# Tuning a minibinder against a bacterial TrmB domain protein

Our target is a bacterial transcription regulator TrmB N-terminal domain-containing protein.

Target sequence: MKIQKTLQNLGLEEKETKIYLALLELGSGTIQEIAHKSKVNRTNVYNFIGSMKDKGIISEVLEDNKIILIPENPNVLVKRAEKNYQEIKNTLPELMSIFNLPGNKPKVKFYEGLEGLKKAYNEMLESGEKAIYGFSDYKKMFEAIPEDWAWNFPERRKKNKITFYCIAKNDEWGRKVQAKDQEQLRETRLADKVQFDTEINIYGNKVAMMSFRRPYSAVIIEDRAIAMSMKSIWQGWWGSLITKK

Starting binder: SEDLPGETPEERKERILEDYLDSLEGNYAELQYTSKVMFENLVDRVREIKRNGFSQEELDQATEKYLSQLAALVERFPRNVEDAKEDYERRQ

Structure prediction before any mutation:
Amino acid sequence: MKIQKTLQNLGLEEKETKIYLALLELGSGTIQEIAHKSKVNRTNVYNFIGSMKDKGIISEVLEDNKIILIPENPNVLVKRAEKNYQEIKNTLPELMSIFNLPGNKPKVKFYEGLEGLKKAYNEMLESGEKAIYGFSDYKKMFEAIPEDWAWNFPERRKKNKITFYCIAKNDEWGRKVQAKDQEQLRETRLADKVQFDTEINIYGNKVAMMSFRRPYSAVIIEDRAIAMSMKSIWQGWWGSLITKK
Amino acid sequence: SEDLPGETPEERKERILEDYLDSLEGNYAELQYTSKVMFENLVDRVREIKRNGFSQEELDQATEKYLSQLAALVERFPRNVEDAKEDYERRQ
Repeated sequence: MKIQKTLQNLGLEEKETKIYLALLELGSGTIQEIAHKSKVNRTNVYNFIGSMKDKGIISEVLEDNKIILIPENPNVLVKRAEKNYQEIKNTLPELMSIFNLPGNKPKVKFYEGLEGLKKAYNEMLESGEKAIYGFSDYKKMFEAIPEDWAWNFPERRKKNKITFYCIAKNDEWGRKVQAKDQEQLRETRLADKVQFDTEINIYGNKVAMMSFRRPYSAVIIEDRAIAMSMKSIWQGWWGSLITKK
Repeated sequence: SEDLPGETPEERKERILEDYLDSLEGNYAELQYTSKVMFENLVDRVREIKRNGFSQEELDQATEKYLSQLAALVERFPRNVEDAKEDYERRQ
């Protein structure tokens, strides 16, 4: 039933769901009445009272030496969902700290196909880094990625206030992209006499490599030593290039 | 590296500078090309591993080999740049 699945997704046990729904139909009930209506035996009903009270979905009263359960208004389920959301949100920094521990995550992530390329680009924007240092072949990139997605990506990067420093192949596409530097939070320097057929991006402790050879792929390496070495090499090349208007 | 007939001192300085910048660009292009080949070899190997029944051990071995190759490449590269700079300074 859709109702039972919804309640279970909020963290209610299967039998807690049956008990609560029975109580909503009854309005209130003795343990015996609830067991009969819900098809949950009396022992299980007793076993779930504490948990259901802790979740705030029932109350109990003692009347004539009998326990009477009363369902809380279903609006409490909405409040429970909001509370759970806030608790996860408040815990998220600690979870991210554990997630980011050295040695507990893959050093290399692989991405396949056009959708994999898009995922790799999106990961760079979601990294928390505010600068990306790249080597780009824009002709190959625009041949591989749908043009509307490719032009939209710099706007998304800019919205996240991430600056792109790009060494690009000096061809028609490299110059076309460079012409948009000021409006797209990018600085491009053009390199002659190079054969770029891949894209390399360095950000934080990561290096992303994109292949524009069909069927397309990307790799993201997380390694502090390699990222630092690649950035140092990038910096040397960057410094050797002369920007001309 | 020797003087060219009819070359002015200014023309000589410009030629030596251009030679240096071309050498740097060539060294960086070679680095880029070689790292591209290493990357493509890794991708091809990963695809093979996935086709033959994925094994985390095989994937770890392939990535370790790739990282070792890349580390070795970036370690030796500064010598090439230093050599180009020393040549430029000597020709001044």

Every structure and outcome here is computed, and none has been confirmed by experiment.

## Around the target's Glu112 and Phe110

We begin with Arg47Asp + Leu59Glu. The binder's Arg47, on helix 1, forms a salt bridge with the target's Glu112, rests on Pro215 and hydrogen-bonds to the backbone of Tyr216. Binder Leu59, on helix 2, lies against target Phe110. The variant is predicted to bind far more weakly, and it has no reliable placement. The likely trouble is one acid facing another, with a second new charge beside an aromatic ring.

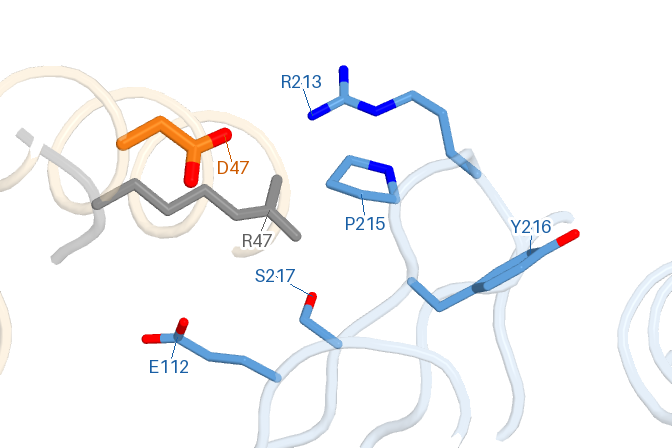
Arg47Asp near target Glu112, Pro215 and Tyr216, with the old side chain in gray, the new one in orange and the target's residues in blue. Here and below, any dashes link polar atoms that lie close in one sampled model; some don't hold up in repeat predictions, and the text doesn't count them.

Step two, again from the start, is Gln32Arg + Arg47Ile. Binder Gln32 sits against target Phe196, and Arg47 holds the salt bridge we just met. The predicted effect is strongly negative, and the binder's position is uncertain. Isoleucine cannot pair with an acid, which may matter, but either mutation could be responsible.

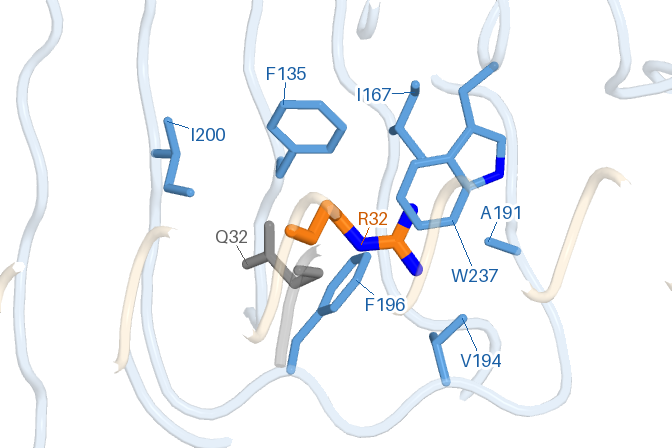
Gln32Arg, overlaid on the earlier pose, among target Phe135, Phe196 and Trp237.

Next comes Tyr28Leu + Glu40Tyr + Val46Trp, all on helix 1. Tyr28 contacts the target's Gly236 and Trp237, hydrogen-bonding to the latter's backbone. Glu40 only grazes target Thr198 and Arg213, and Val46 rests on target Phe110. This variant is predicted to bind better and becomes the running best. Leu28 now meets the target's Phe135, Val194 and Trp237, Trp46 spans its Phe110 and Glu112, and Tyr40 makes only light contact. A nonpolar residue in that greasy cluster is a plausible gain, though we cannot divide the credit.

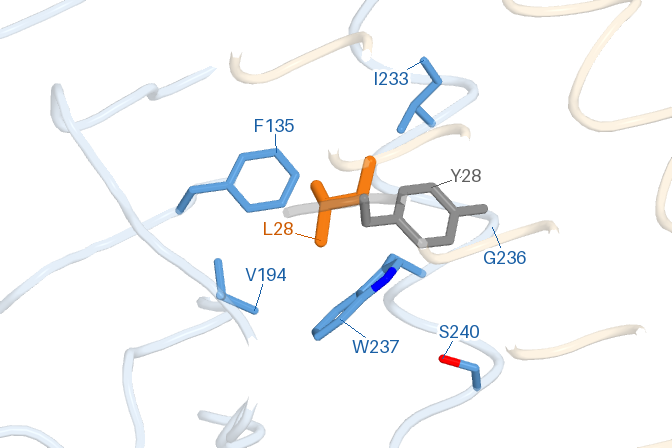
Tyr28Leu beside target Phe135, Val194 and Trp237.

## Along the target's strands and the Asp197 loop

With those three mutations in place, step four is Asn27Phe + Leu42Lys + Leu67Ile. Asn27 touches the target's Ile233, Leu42 its Phe110 and Ile221, and Leu67 its Pro106, Val108 and Ile221. The combination is expected to hurt badly, and no dependable complex emerges. My first suspect is the lysine, since burying a charge among nonpolar groups is costly.

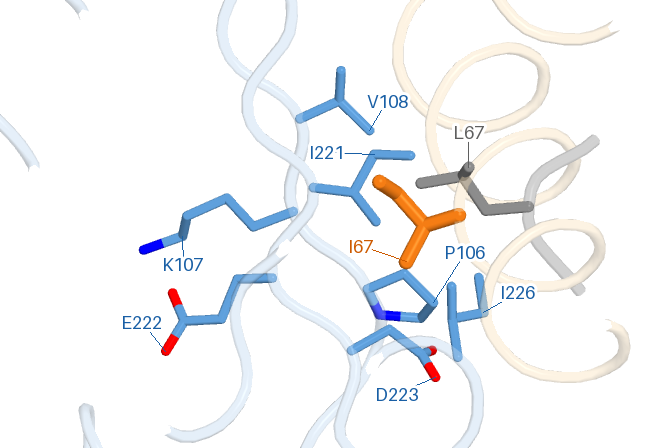
Leu67Ile, superimposed on the earlier pose, with target Pro106, Val108 and Ile221.

Now take Arg47Leu + Thr63Tyr. Arg47 still pairs with target Glu112, while Thr63, on helix 2, lies against target Val108. Predicted binding is much weaker, with no trustworthy contacts to inspect. Leucine cannot keep the salt bridge, and tyrosine may be too large for the threonine's space.

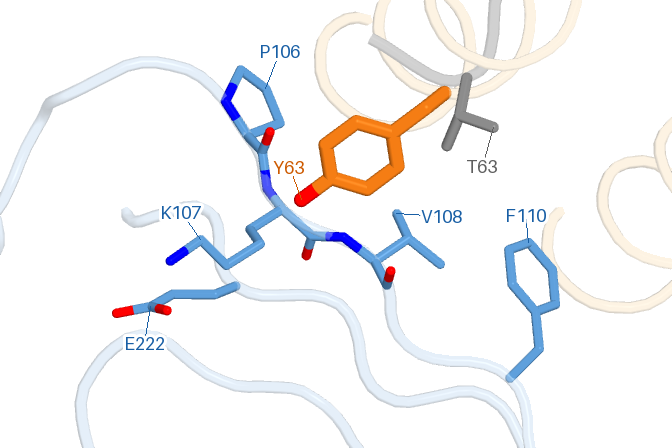
Thr63Tyr, placed on the earlier pose, near target Val108 and Phe110.

Step six is Lys36Arg alone. This helix 1 lysine leans on the target's Asp197 and forms a salt bridge with it. The predicted effect is large and negative, and the binder cannot be placed with confidence. Since the charge is unchanged, arginine's longer reach and broader tip may fit poorly, but we have no contacts to confirm it.

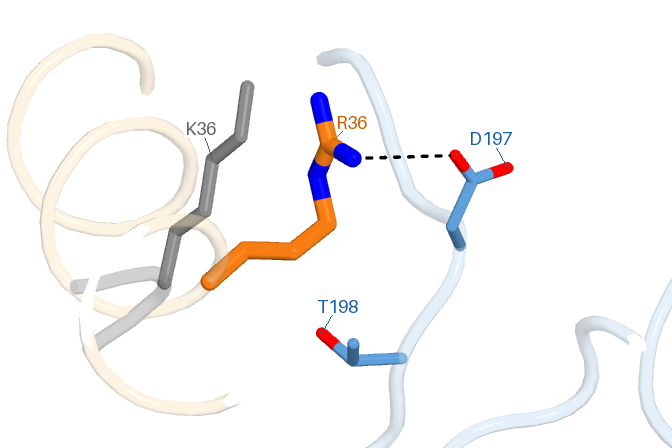
Lys36Arg next to target Asp197 and Thr198.

## The target's aromatic cluster and neighboring helix

Step seven is Leu28Phe + Trp46Val. Leu28 sits among the target's Phe135, Val194 and Trp237, and Trp46 covers its Phe110 and Glu112. The variant is predicted to bind more tightly, so the running best now differs from the start by Tyr28Phe + Glu40Tyr. The binder shifts, with Phe28 meeting target Phe135, Phe196, Ile233 and Trp237, and Val46 keeping Phe110. Binder Gln32 also gains a hydrogen bond to the backbone of target Thr198. A phenyl ring probably suits those three aromatic neighbors, although the return to valine may contribute.

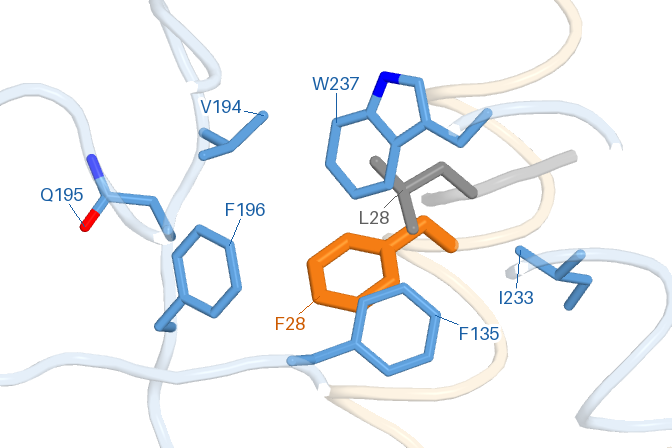
Leu28Phe among target Phe135, Phe196, Ile233 and Trp237.

We cross to helix 2 for Val74Tyr + Phe77Leu. Val74 nestles against Ile226, Ser229 and Met230 on the target's helix, with a hydrogen bond from its backbone to that serine. Phe77 touches target Ile233. This pair is predicted to bind far worse. Both new residues contact Ile233, but the binder moves, and its Leu31 loses target Ile200 and Met230. The bulky tyrosine may be levering the surfaces apart.

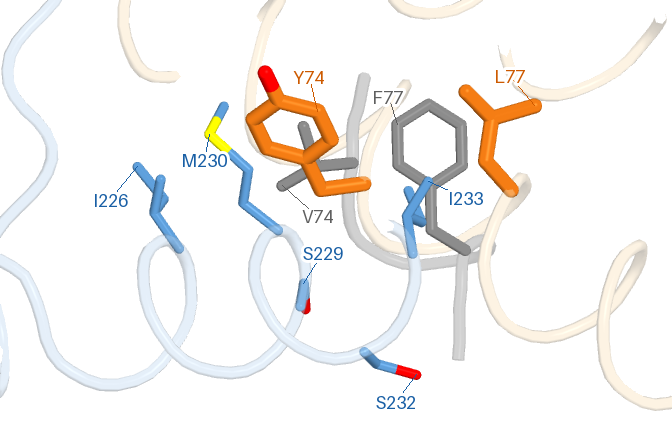
Val74Tyr + Phe77Leu against target Ile226, Ser229, Met230 and Ile233.

What about Val74Arg by itself, replacing the same valine on the same three target residues? It is expected to hurt greatly, and no convincing bound arrangement appears. Here we can assign the loss to one position, which seems to have little tolerance for a long, charged side chain.

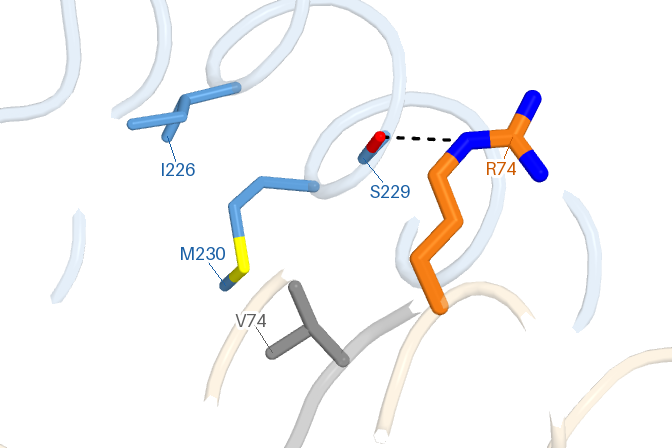
Val74Arg facing target Ile226, Ser229 and Met230.

Step ten is Val43Thr + Lys50His + Val81Lys. Val43 contacts the target's Phe110, Lys50 pairs with its Glu112, and Val81 lies on its Ile233. The predicted effect is strongly negative. In a shifted complex, Thr43 just brushes target Ser217, and neither His50 nor Lys81 keeps a lasting contact. Giving up two hydrophobic contacts and a salt bridge together probably accounts for the drop.

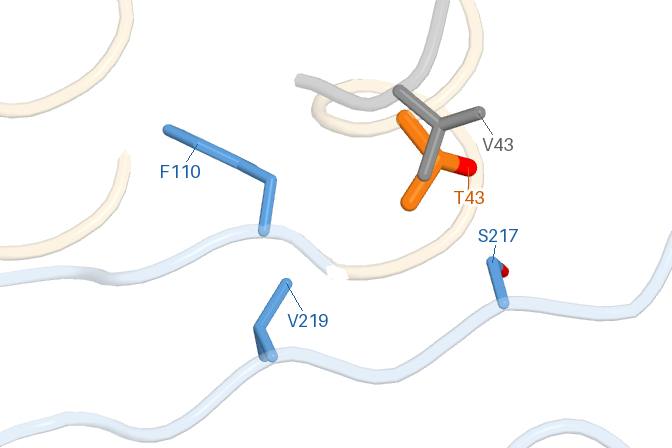
Val43Thr with target Phe110, Ser217 and Val219.

Back on helix 1, Glu25Asp shortens a side chain that rests on the target's Trp237. The variant is predicted to bind much more weakly. Asp25 scarcely reaches target Trp237 and Ser240, and as the binder moves, its Phe28 loses target Phe135 and Phe196. The charge is the same, so glutamate's extra length appears to matter.

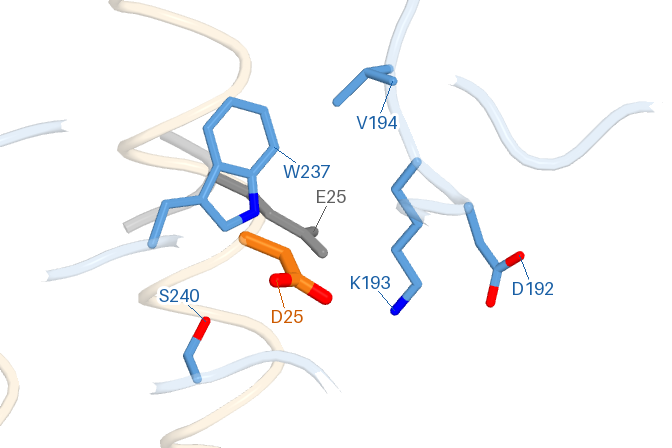
Glu25Asp near target Lys193, Trp237 and Ser240.

Step twelve is Phe28Tyr + Leu70Met. Phe28 occupies the aromatic cluster, and Leu70, on helix 2, contacts target Ile226 and Met230. This variant is predicted to bind worse. The pose changes: Tyr28 lies against target Ile233, Gly236 and Trp237, away from Phe135 and Phe196, while Met70 only skims the surface. The added hydroxyl may be unwelcome in the nonpolar cluster, though the looser methionine could also be at fault.

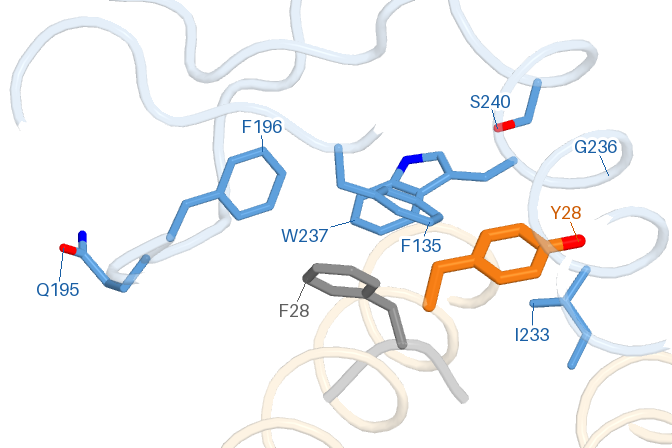
Phe28Tyr with target Phe135, Phe196, Gly236 and Trp237.

## Along the target's loop from Lys193 to Thr198

Consider Glu18Lys + Gln32Arg + Lys36Ala. Glu18 and Lys36 form salt bridges with the target's Lys193 and Asp197, respectively, and Gln32 hydrogen-bonds to its Thr198. Together the mutations are expected to hurt a great deal. Lys18 now sits near a like charge, and Ala36 hardly reaches the loop. Arg32 keeps a backbone hydrogen bond but enters the aromatic cluster, while binder Phe28 loses target Phe135 and Phe196. Lost charge pairs and competition for the cluster may both contribute.

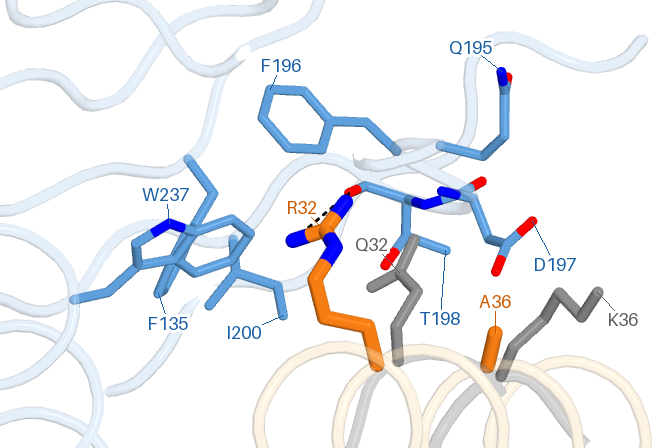
Gln32Arg + Lys36Ala beside target Phe135, Phe196, Asp197 and Thr198.

Step fourteen, Gln32Glu + Val74Lys, replaces the glutamine bonded to target Thr198 and the valine seated on the target's helix. Predicted binding falls sharply. Glu32 loses those hydrogen bonds and lies against target Phe135 and Trp237, and Lys74 only glances off target Ser229. Binder Phe28 again loses two aromatic partners as the pose shifts. Both charges seem poorly matched to their largely nonpolar surroundings.

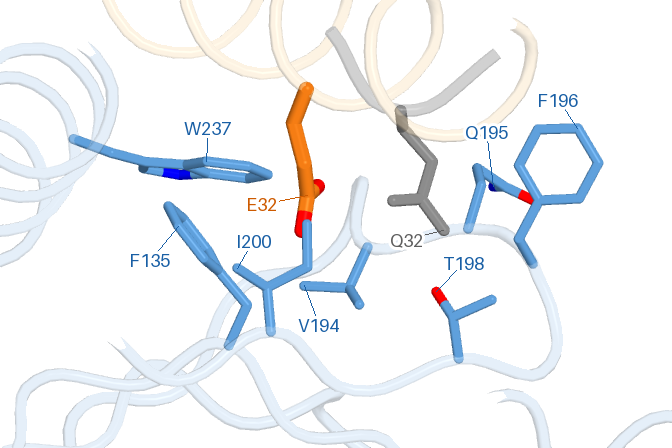
Gln32Glu among target Phe135, Thr198 and Trp237.

Then we have Glu25Ile + Asn27Tyr + Ala71Leu. Glu25 rests on the target's Trp237, Asn27 lightly touches its Ile233, and Ala71 meets its Ile226. The trio is predicted to bind far worse. Ile25 merely grazes target Asp192, Tyr27 finds no stable partner, and Leu71 keeps the alanine's contact. As with Glu25Asp, weakening the contact with Trp237 is a plausible cause, though this step does not isolate it.

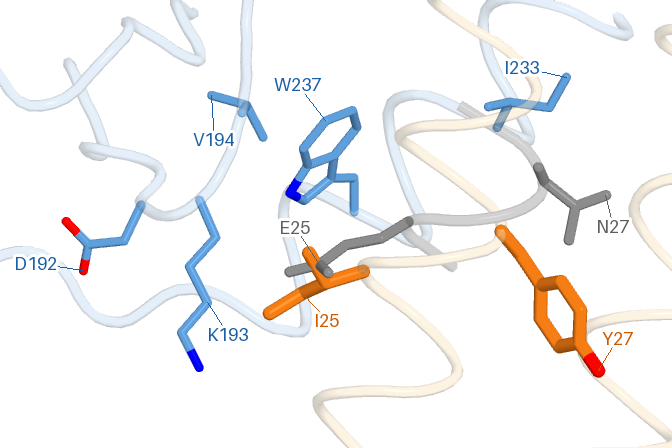
Glu25Ile + Asn27Tyr near target Asp192, Ile233 and Trp237.

Step sixteen is Leu21Ile, early in helix 1, where the leucine lies against the target's Lys244. The predicted effect is positive, and the mutation joins the running best. Ile21 itself makes only faint contact with target Ser240, but binder Asp22 and Glu25 both gain salt bridges to target Lys193. The benefit may therefore be indirect, since the isoleucine's own contacts do not explain it.

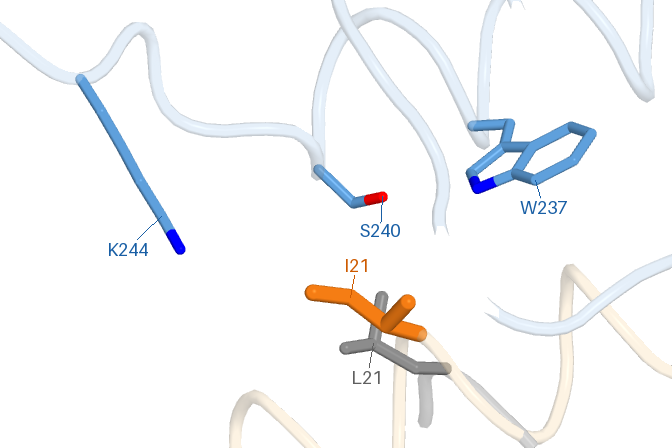
Leu21Ile with target Trp237, Ser240 and Lys244.

One helical turn away, Glu18Asp shortens another acid paired with target Lys193. Predicted binding is essentially unchanged, and the running best keeps Glu18. Asp18 has no persistent contact, so this salt bridge looks dispensable, perhaps because two other binder acids are available to the same lysine.

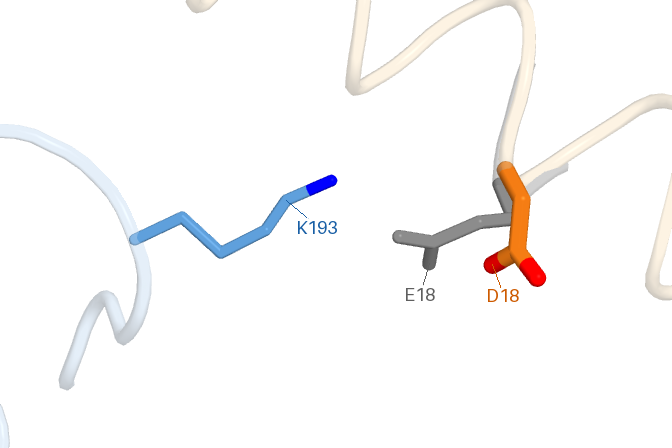
Glu18Asp beside target Lys193.

Step eighteen is Phe28Tyr + Gln32Glu + Val74Lys. Phe28 fills the aromatic cluster, Gln32 hydrogen-bonds to the backbone of target Asp197 and Thr198, and Val74 sits on target Ile226, Ser229 and Met230. The variant is predicted to bind far more weakly and has no reliable placement. Each mutation has appeared in an earlier losing variant, and together they probably bring too much polarity to these sites.

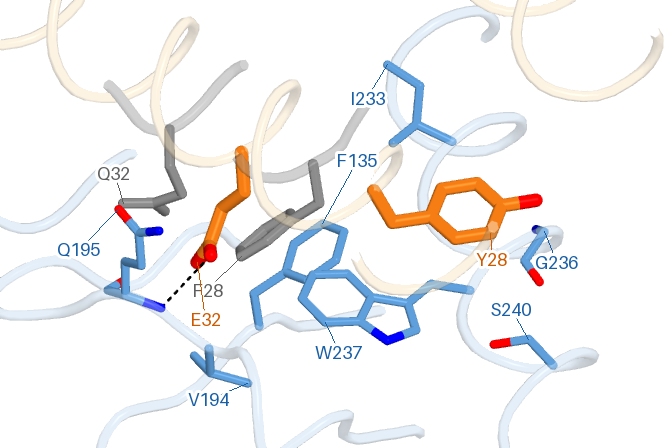
Phe28Tyr + Gln32Glu near target Phe135, Ile233 and Trp237.

## The interface as a whole

The overall best comes from step sixteen. It carries Leu21Ile + Tyr28Phe + Glu40Tyr and is predicted to bind far better than the start, with a confidently modelled interface.

Final binder: SEDLPGETPEERKERILEDYIDSLEGNFAELQYTSKVMFYNLVDRVREIKRNGFSQEELDQATEKYLSQLAALVERFPRNVEDAKEDYERRQ

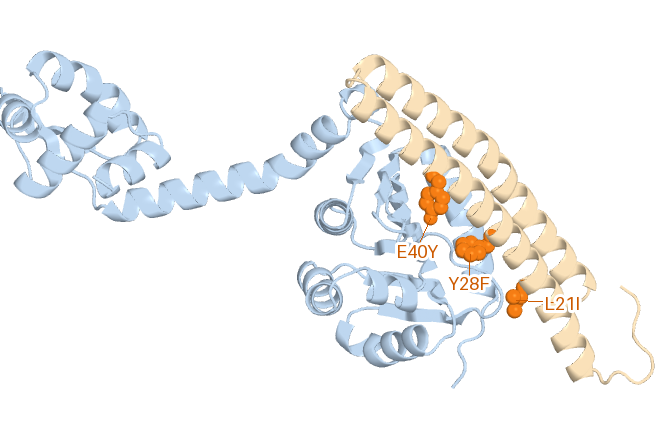
The final complex, with the target in pale blue, the binder in pale orange and the side chains that differ from the start as orange spheres.

So what does this target want? The predictions favor a broad nonpolar face across two helices. On helix 1, they favor phenylalanine at position 28, among the target's Phe135, Phe196 and Trp237, although that mutation never comes alone. Binder Leu31 meets target Ile200, Met230 and Ile233, Phe39 covers the target's strands around Met209 and Val219, and Val43 and Val46 share target Phe110. On helix 2, binder Tyr66, Leu67, Leu70, Val74 and Phe77 run from target Val108 to Ile233, with a compact hydrophobic residue preferred at 74.

Around that face, the predictions favor polar groups of particular length and charge. Binder Glu25 reaches target Lys193 and Trp237, Gln32 bonds to the target loop's backbone, and Lys36 pairs with target Asp197. Binder Tyr40 hydrogen-bonds to target Ser211, while Arg47 and Lys50 meet target Glu112. Every variant lacking Arg47 fares much worse, though each has a second mutation.

The predictions argue against placing charges on the nonpolar patches, putting long or bulky residues at 74, and drawing Phe28 out of its cluster. They also warn against assuming that a conservative swap is harmless: Glu18Asp makes little difference, whereas Glu25Asp and Lys36Arg are each expected to hurt badly.